Biochemist: The target is large ribosomal subunit protein bL25 from Pseudomonadota: MKINAEVRSAQGTGASRRLRRAGKVPGVLYGGQSGAEMIELDHKETLQQLKKEVFHASILDMSLAGKAEKVLLRDYQMHPWRTEILHVDFQRVSAKEKITMRVPLHFVNEESAPSVKLGGGVVNRIESELEVSCLPGDLPEYIEVDCGELEIGQSIHLSQLNLPDGVESAHLARGGEDLGVVAIQKARGPAADDEPSGDSEDGEDAASAESESEEKGDSSEA

The starting binder is: QDREERIREMREYAERYLRRYMDYRLYLYRKYVGSEEASRKFRKMLEEIYEEDLEEFMEEFINQ

The predicted pose of the binder on its target:
């Protein structure tokens, strides 16, 4: 994905205001040998690119002062009460140096898992993104998390994820705790109280009472 | 409605909003770049941007 930037020549009080009035977005490019540089980009083009998931999770080709650089989007800031970009921040990348980036998690087979379908379990998504460490060429757009074999009370942790070759969890690589990513929890809806029918005379064969409470939408629980 | 009170409330909101993002930008810079000297210079840059952005936001709000 290609983006065009210019070296920002105007600085100081009011410079950002004039730049934004000219339809530009101020930004910073940091990392690599050069340190932090102030840059400017076209606002309309940048806003359109921010709408694309790939812009947030991939290596970008930046043209800056006639030179091509490989960069990552690190952050951006929106105006608090207008649809306007205040700043965008990029980091220079080298093909031979590992980078760290947050990559979306895509949870699959949630509804087909037996624990959910038959066992009354509910998927609890603990994390929505994974911070990965890899070379730029190995950076995935997303990580799939397969929930299809999870049982109630089971979870998938960072160490159990099926990561592409060359990709590792940045948290684990720093010696962090093996955090949970997704878990199957027991649903505790209104139907969970039909078992304690007490020791009335017919209580012994009530154990076959199945939960038909998956149609919870017609139950008026506040 | 009391316009002066609304301006104060908007300023407080803008300060929290801009400061939260300034702190996060600095956090990311320190995390990925790591140089103490570069982090200090970047922090000064961000503080200048913060003040400029806050001034612009309040001028725009007041003049509307």
């Amino acid at each position: 994905m290609k983006i065009n930037a210019e070296v920002r020549s105007a600085q100081g009080t009011g410079a950002s205001r004039r730049l934004r009035r000219a339809g530009k977005v101020p930004g910073v490019l940091y990392g690599g040998q050069s340190g932090a540089e102030m840059i400017e980009l076209d606002h309309k083009e940048t806003l359109q690119q921010l709408k694309k998931e790939v812009f947030h999770a991939s290596i970008l080709d930046m043209s800056l002062a006639g030179k091509a650089e490989k960069v990552l989007l690190r952050d951006y800031q929106m105006h608090p009460w207008r649809t306007e970009i205040l700043h965008v921040d990029f980091q220079r990348v080298s093909a031979k140096e590992k980078i760290t980036m947050r990559v979306p998690l895509h949870f699959v087979n949630e509804e087909s898992a037996p624990s959910v379908k038959l066992g009354g379990g509910v998927v609890n998504r603990i994390e929505s993104e994974l911070e990965v460490s890899c070379l730029p060429g190995d950076l995935p757009e997303y990580i799939e998390v397969d929930c299809g074999e999870l049982e109630i009370g089971q979870s998938i942790h960072l160490s159990q994820l099926n990561l592409p070759d060359g990709v590792e969890s940045a948290h684990l690589a720093r010696g962090g705790e093996d955090l949970g990513v997704v878990a199957i929890q027991k649903a505790r809806g209104p139907a969970a109280d039909d078992e304690p029918s007490g020791d009335s005379e017919d209580g012994e064969d009530a154990a076959s009472a199945e939960s038909e409470s998956e149609e919870k939408g017609d139950s008026s629980e506040a | 409605q009391d316009r002066e009170e609304r301006i104060r409330e908007m300023r407080e909101y803008a300060e929290r909003y801009l400061r939260r993002y300034m702190d996060y930008r600095l956090y990311l810079y320190r995390k990925y770049v790591g140089s103490e000297e570069a982090s200090r210079k970047f922090r000064k840059m961000l503080e200048e941007i913060y003040e400029e952005d806050l001034e612009e936001f309040m001028e725009e709000f007041i003049n509307q």

Structural biologist: Every structure and outcome here is a computed prediction, with no binding measured.

Biochemist: The first candidate is Y32L/E52D. Binder Y32 touches target R74 and T100 and hydrogen-bonds to E131, while binder E52 hydrogen-bonds to target S16 and the G14 backbone. Does the pair help or hurt?

Structural biologist: It hurts predicted binding, so the start remains the running best. L32 moves to target Y30 and Q91, D52 keeps the G14 bond alone, and binder K31 loses its salt bridge to target E131. Shorter side chains may reach too little, but either swap could be responsible.

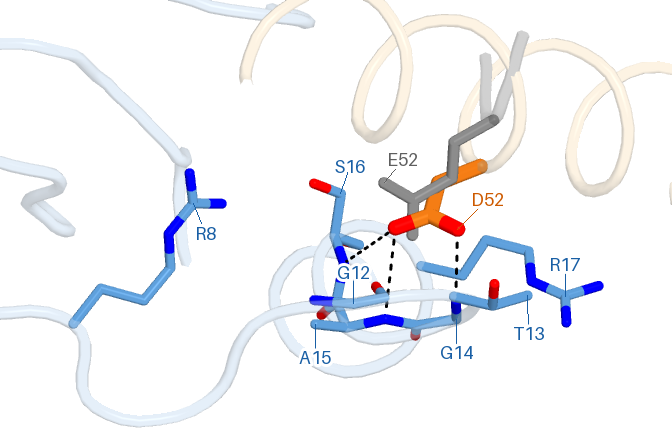
E52D near target G14 and S16, with the old side chain gray, the new one orange and target residues blue. These views use one predicted model apiece and draw its polar contacts as dashes; the discussion ignores those that don't recur across predictions.

Biochemist: Binder K31 pairs with target E131 but also sits near the positive R174. Could K31A cost the binder some grip?

Structural biologist: Yes, the modelled grip loosens, and the binder has no reliable placement. Losing the salt bridge may outweigh any relief from repulsion.

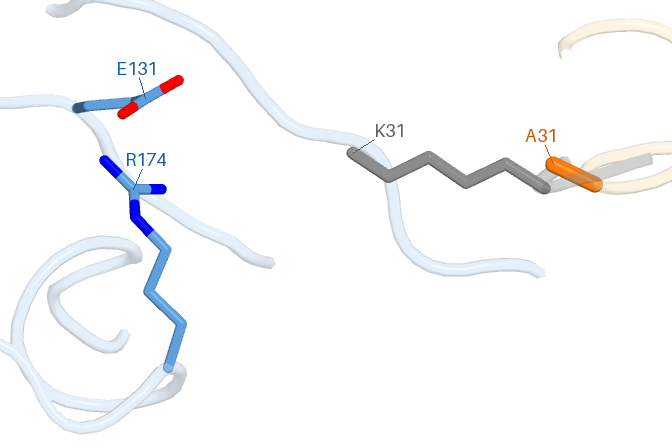
K31A beside target E131 and R174.

Biochemist: Binder F42 rests against target V28 and Y30, while binder F61 has no consistent partner. Your verdict on F42M/F61S: a help, a hindrance, or neither?

Structural biologist: A predicted hindrance. Both swaps remove aromatic rings, which might weaken packing, but the pose is too uncertain to show new contacts.

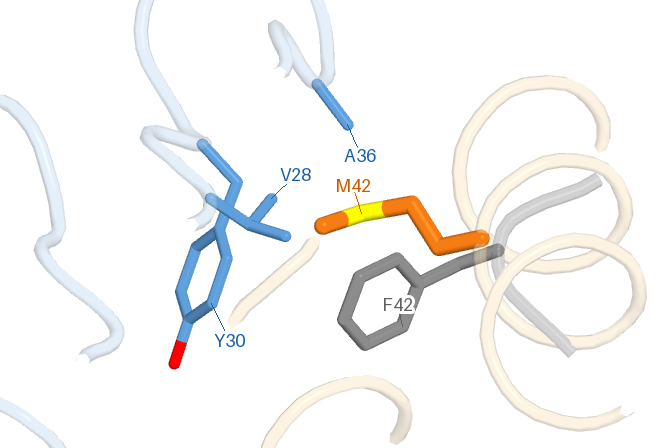
F42M overlaid on the earlier pose, near target V28, Y30 and A36.

Biochemist: Binder Y21, in the first helix, lies against target Q77. Does Y21L leave affinity intact?

Structural biologist: Predicted affinity actually increases, making this the running best. L21 still meets Q77, binder R25 now joins it, and binder K31 no longer sits close to target R174. The smaller leucine may let the helix settle more comfortably.

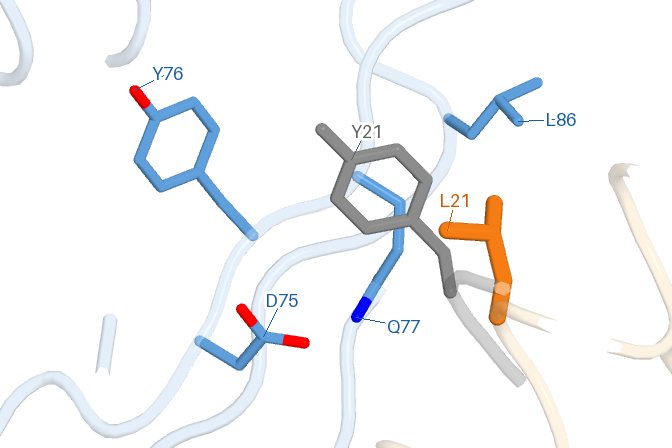
Y21L among target D75, Q77 and L86.

Biochemist: Binder Y17 hydrogen-bonds to the target's M78 backbone and leans on P80; binder M45 touches target V28, A36 and M38. Does Y17I/M45H help or hurt?

Structural biologist: It hurts badly in the prediction, leaving no trustworthy pose. Isoleucine cannot supply tyrosine's hydrogen bond, and histidine is more polar than methionine on a greasy patch. Either or both could explain the drop.

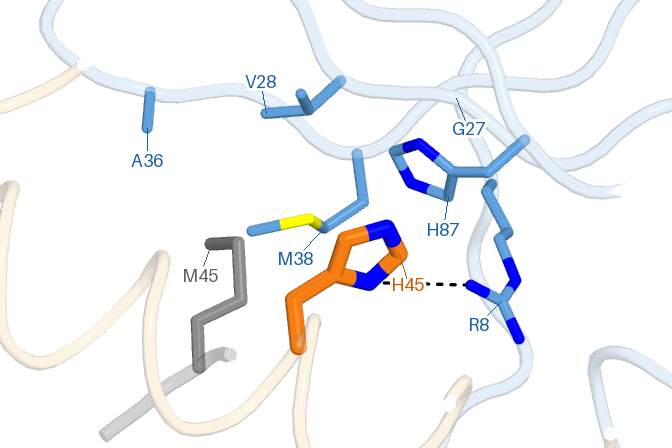
M45H near target V28, A36 and M38.

Biochemist: Binder R25 lies along target Q77 and H87 and forms a salt bridge with D89. Could R25L weaken the grip?

Structural biologist: Yes, the predicted grip loosens sharply, and where the binder sits becomes unclear. This polar stretch of target strands probably suits arginine's reach, charge and hydrogen bonding, all of which leucine lacks.

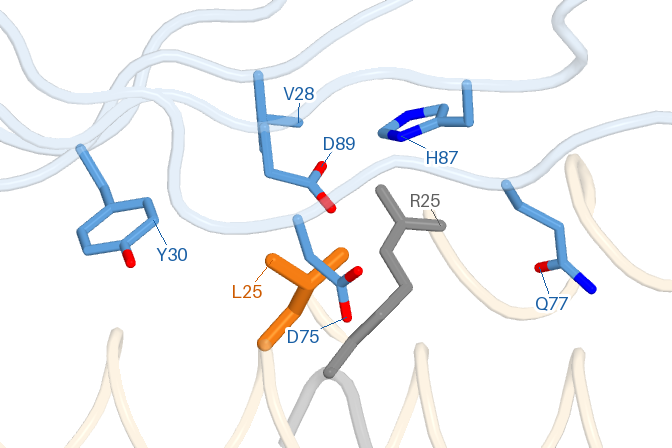
R25L facing target Q77, H87 and D89.

Biochemist: Binder Y32 contacts target R74 and T100, and binder V33 contacts target Y30. What is your verdict on Y32D/V33M?

Structural biologist: A major hindrance to computed binding, with no dependable pose to inspect. Replacing a broad ring with a short acid may sacrifice packing, and methionine may crowd valine's spot, but their effects cannot be separated.

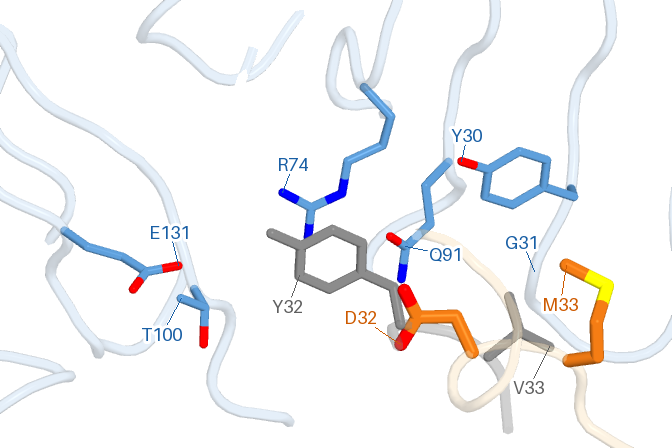
Y32D/V33M overlaid on the earlier pose, near target Y30, R74 and T100.

Biochemist: Binder Y24 sits against target D75, and binder F42 against target V28, Y30 and A36. Does Y24R/F42Y leave affinity unchanged?

Structural biologist: No, predicted affinity rises, and both swaps join Y21L in the running best. R24 forms a salt bridge with D75, and Y42 meets target M38. The binder shifts, gaining a backbone hydrogen bond between its L21 and target Q77, while its R25 loses the bridge to target D89. Complementing D75's charge plausibly helps, though neither swap is tested alone.

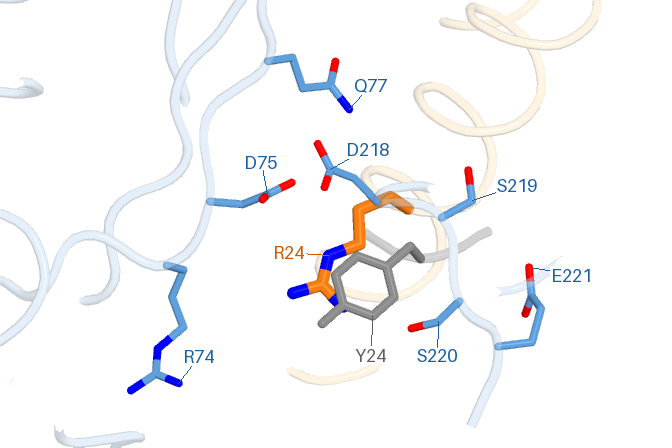
Y24R beside target R74, D75 and Q77.

Biochemist: Binder V33 still touches target Y30, and binder M58 only grazes target W81. Does V33L/M58G help or hurt?

Structural biologist: It hurts, as modelled. L33 reaches target Y30, G31 and Q91, but G58 has no stable contact, and the binder moves. Its M10 leaves target W81 and its L21 loses the backbone bond. Leucine's bulk may displace the binder, or flexible glycine may weaken the second helix.

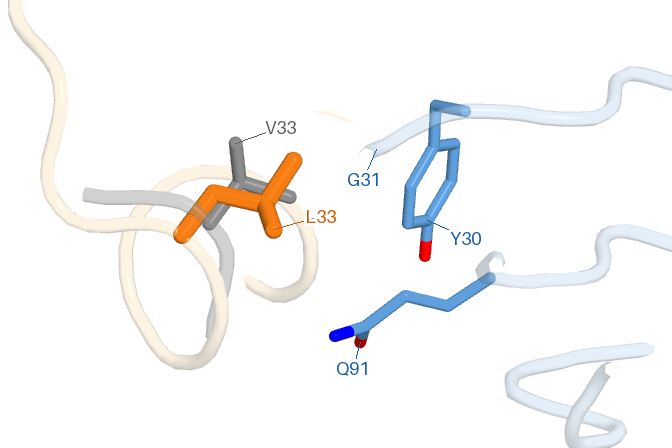
V33L near target Y30, G31 and Q91, with the old binder overlaid on the new pose.

Biochemist: Binder R24 pairs with target D75, while binder E60 pairs with target R82 and hydrogen-bonds to H79. Could R24L/E60Q cost some grip?

Structural biologist: Yes, the grip is expected to loosen. L24 merely brushes target D75 and Q77. Q60 keeps the H79 bond and still touches R82, but both salt bridges are gone, which is the likely cost.

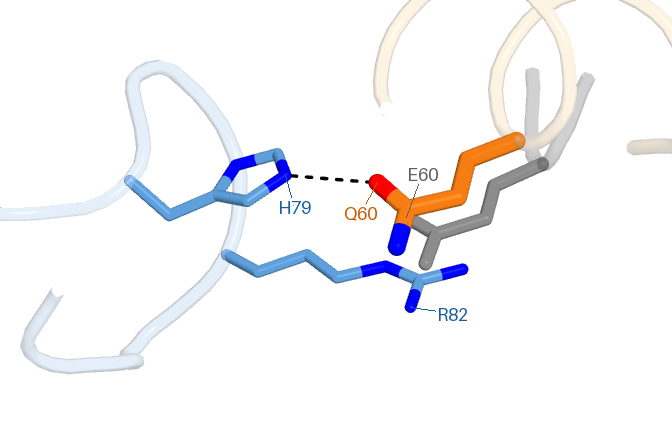
E60Q beside target H79 and R82.

Biochemist: Binder A14 touches target W81, and binder I49 hardly reaches target G12 and S16. Is A14L/I49E a help, a hindrance, or neither?

Structural biologist: A predicted help, and both swaps enter the running best. L14 covers target P80 as well as W81, while E49 hydrogen-bonds to S16. Each seems to suit its surroundings, a larger hydrophobe against rings and a polar group beside a hydroxyl, so either may contribute.

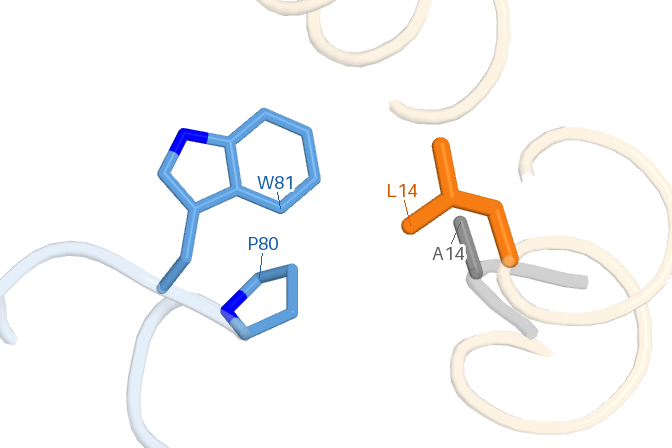
A14L against target P80 and W81.

Biochemist: Binder D53 forms a salt bridge with target R20, and the binder's terminal Q64 skims target W81 and R82. Does D53W/Q64V leave affinity intact?

Structural biologist: Yes, computed affinity is about the same, and the running best stands. W53 lies against target L86, V64 has no lasting contact, and binder E56 takes over the pairing with R20. That handover may offset the lost bridge.

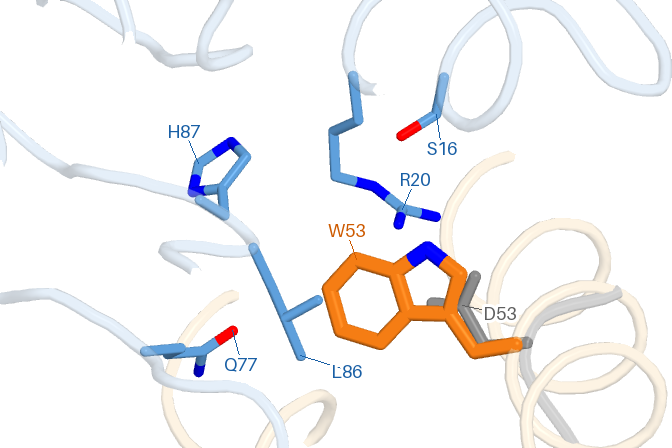
D53W near target R20 and L86, with the old binder overlaid on the new pose.

Biochemist: Binder Y32 now contacts target Y30, R74 and Q91; binder E52 touches target T13 and hydrogen-bonds to the G14 backbone. Does Y32F/E52S help or hurt?

Structural biologist: Neither, by prediction, so the pair is not kept. F32 retains the same partners, while S52 only grazes target G14 and R17. This suggests that the tyrosine hydroxyl and the glutamate's bond are dispensable here.

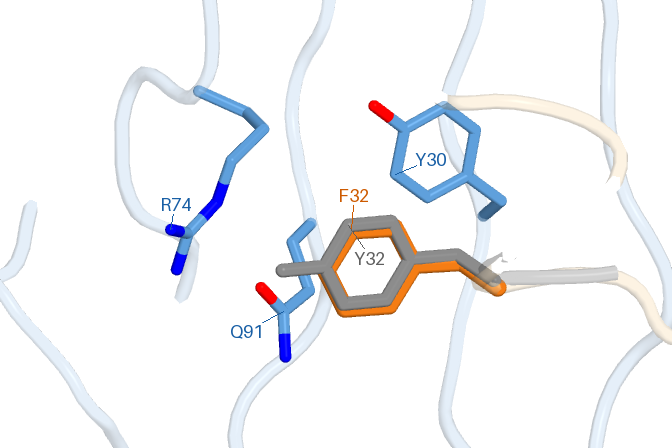
Y32F among target Y30, R74 and Q91.

Biochemist: Binder R25 now touches target Q77 and hydrogen-bonds to H87, and binder D53 pairs with target R20. Could R25N/D53W loosen the grip?

Structural biologist: Yes, the modelled grip loosens greatly. N25 hydrogen-bonds to target D89 and W53 meets target L86 and H87, but the pose shifts. Binder L21 loses its backbone bond, and binder Y29 leaves target V28. Since D53W is tolerated alongside Q64V, losing the long arginine is the likelier cause, though this pair cannot prove it.

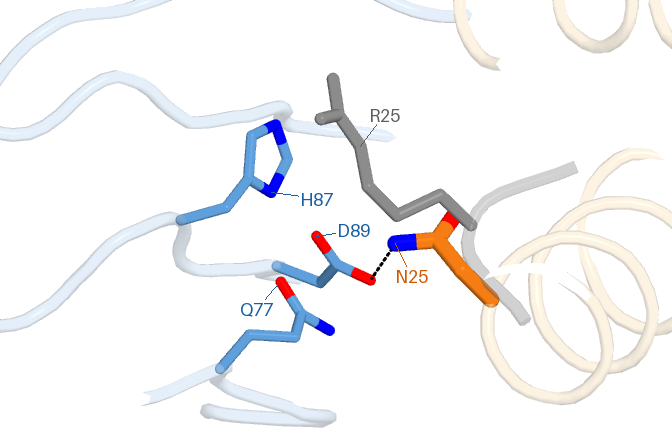
R25N near target Q77, H87 and D89.

Biochemist: With binder E52 on target T13 and G14, and binder D53 on target R20, what is your verdict on E52W/D53L?

Structural biologist: Neither help nor hindrance, really, for predicted binding, so the running best stays. W52 rests on target R17, and L53 scarcely reaches R20. Binder E49 picks up the R20 salt bridge, so a neighbouring acid may again compensate.

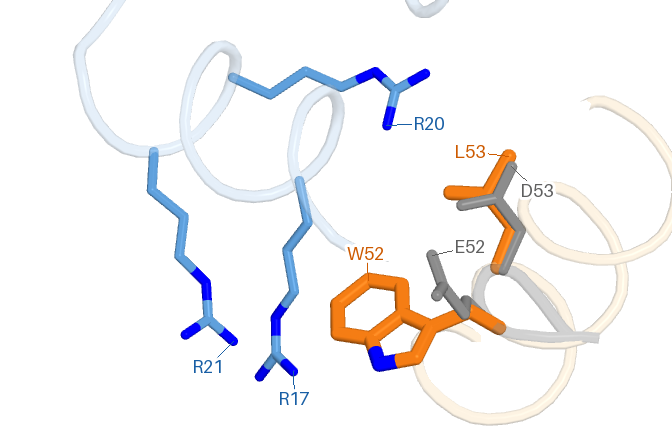
E52W/D53L near target R17, R20 and R21, with the old binder overlaid on the new pose.

Biochemist: Binder E12 has no regular target partner, and binder V33 touches target Y30. Does E12R/V33T preserve affinity?

Structural biologist: Yes, predicted affinity is essentially intact, and neither swap is carried forward. R12 also lacks a partner, and T33 lightly brushes target Y30 and A36. Threonine may be tolerated because it is about valine's size.

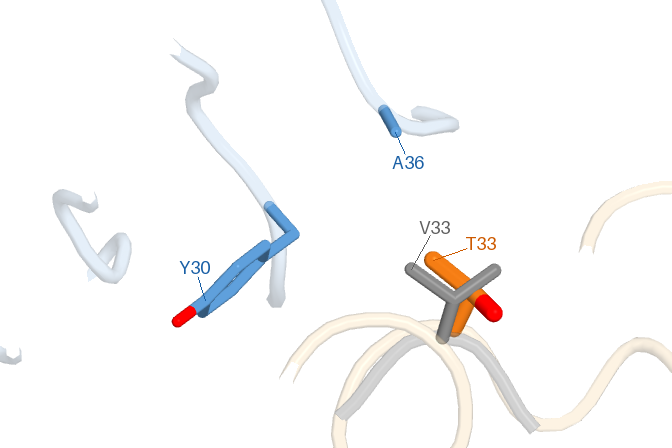
V33T beside target Y30 and A36.

Biochemist: Which design comes out best overall?

Structural biologist: The one carrying A14L/Y21L/Y24R/F42Y/I49E, which ranks far above the start and has a confidently predicted interface: QDREERIREMREYLERYLRRLMDRRLYLYRKYVGSEEASRKYRKMLEEEYEEDLEEFMEEFINQ

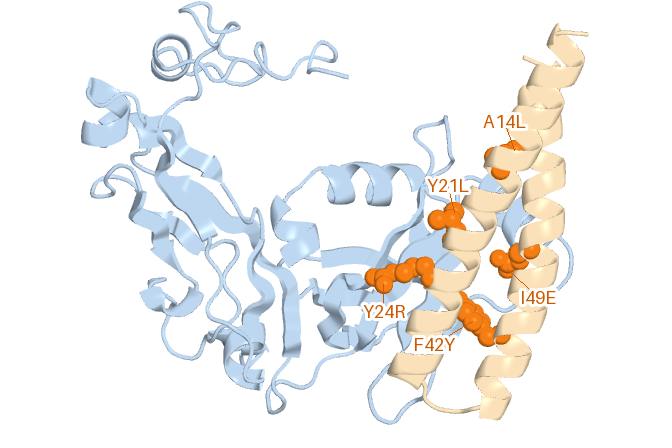
The final complex, with the target pale blue, the binder pale orange and side chains changed from the start as orange spheres.

Biochemist: What does this target want from a binder?

Structural biologist: The predictions favor two helices mixing hydrophobic packing with complementary charges. On the first, binder M10 and L14 cover the target's P80–W81 loop, binder Y17 bonds to the target's M78 backbone, and leucine at 21 fits against target Q77. Arginines at 24 and 25 engage target D75 and H87, with the clearest case for keeping R25. An aromatic ring at 32 and a compact residue at 33 appear to suit target Y30.

On the second helix, binder Y42 and M45 cover target M38, and binder F57 and F61 meet the target's H79–W81 loop. Acids at 49, 53 and 60 face target S16, R20 and R82. Position 52 seems permissive, as does 53 when another acid can pair with R20.

The predictions discourage shortening binder R25 or trimming K31 to alanine. From paired swaps, and so less certainly, they also disfavor removing the rings at 17, 32 or 42, enlarging 33, placing histidine at 45 or glycine at 58, and neutralizing 24 and 60 together.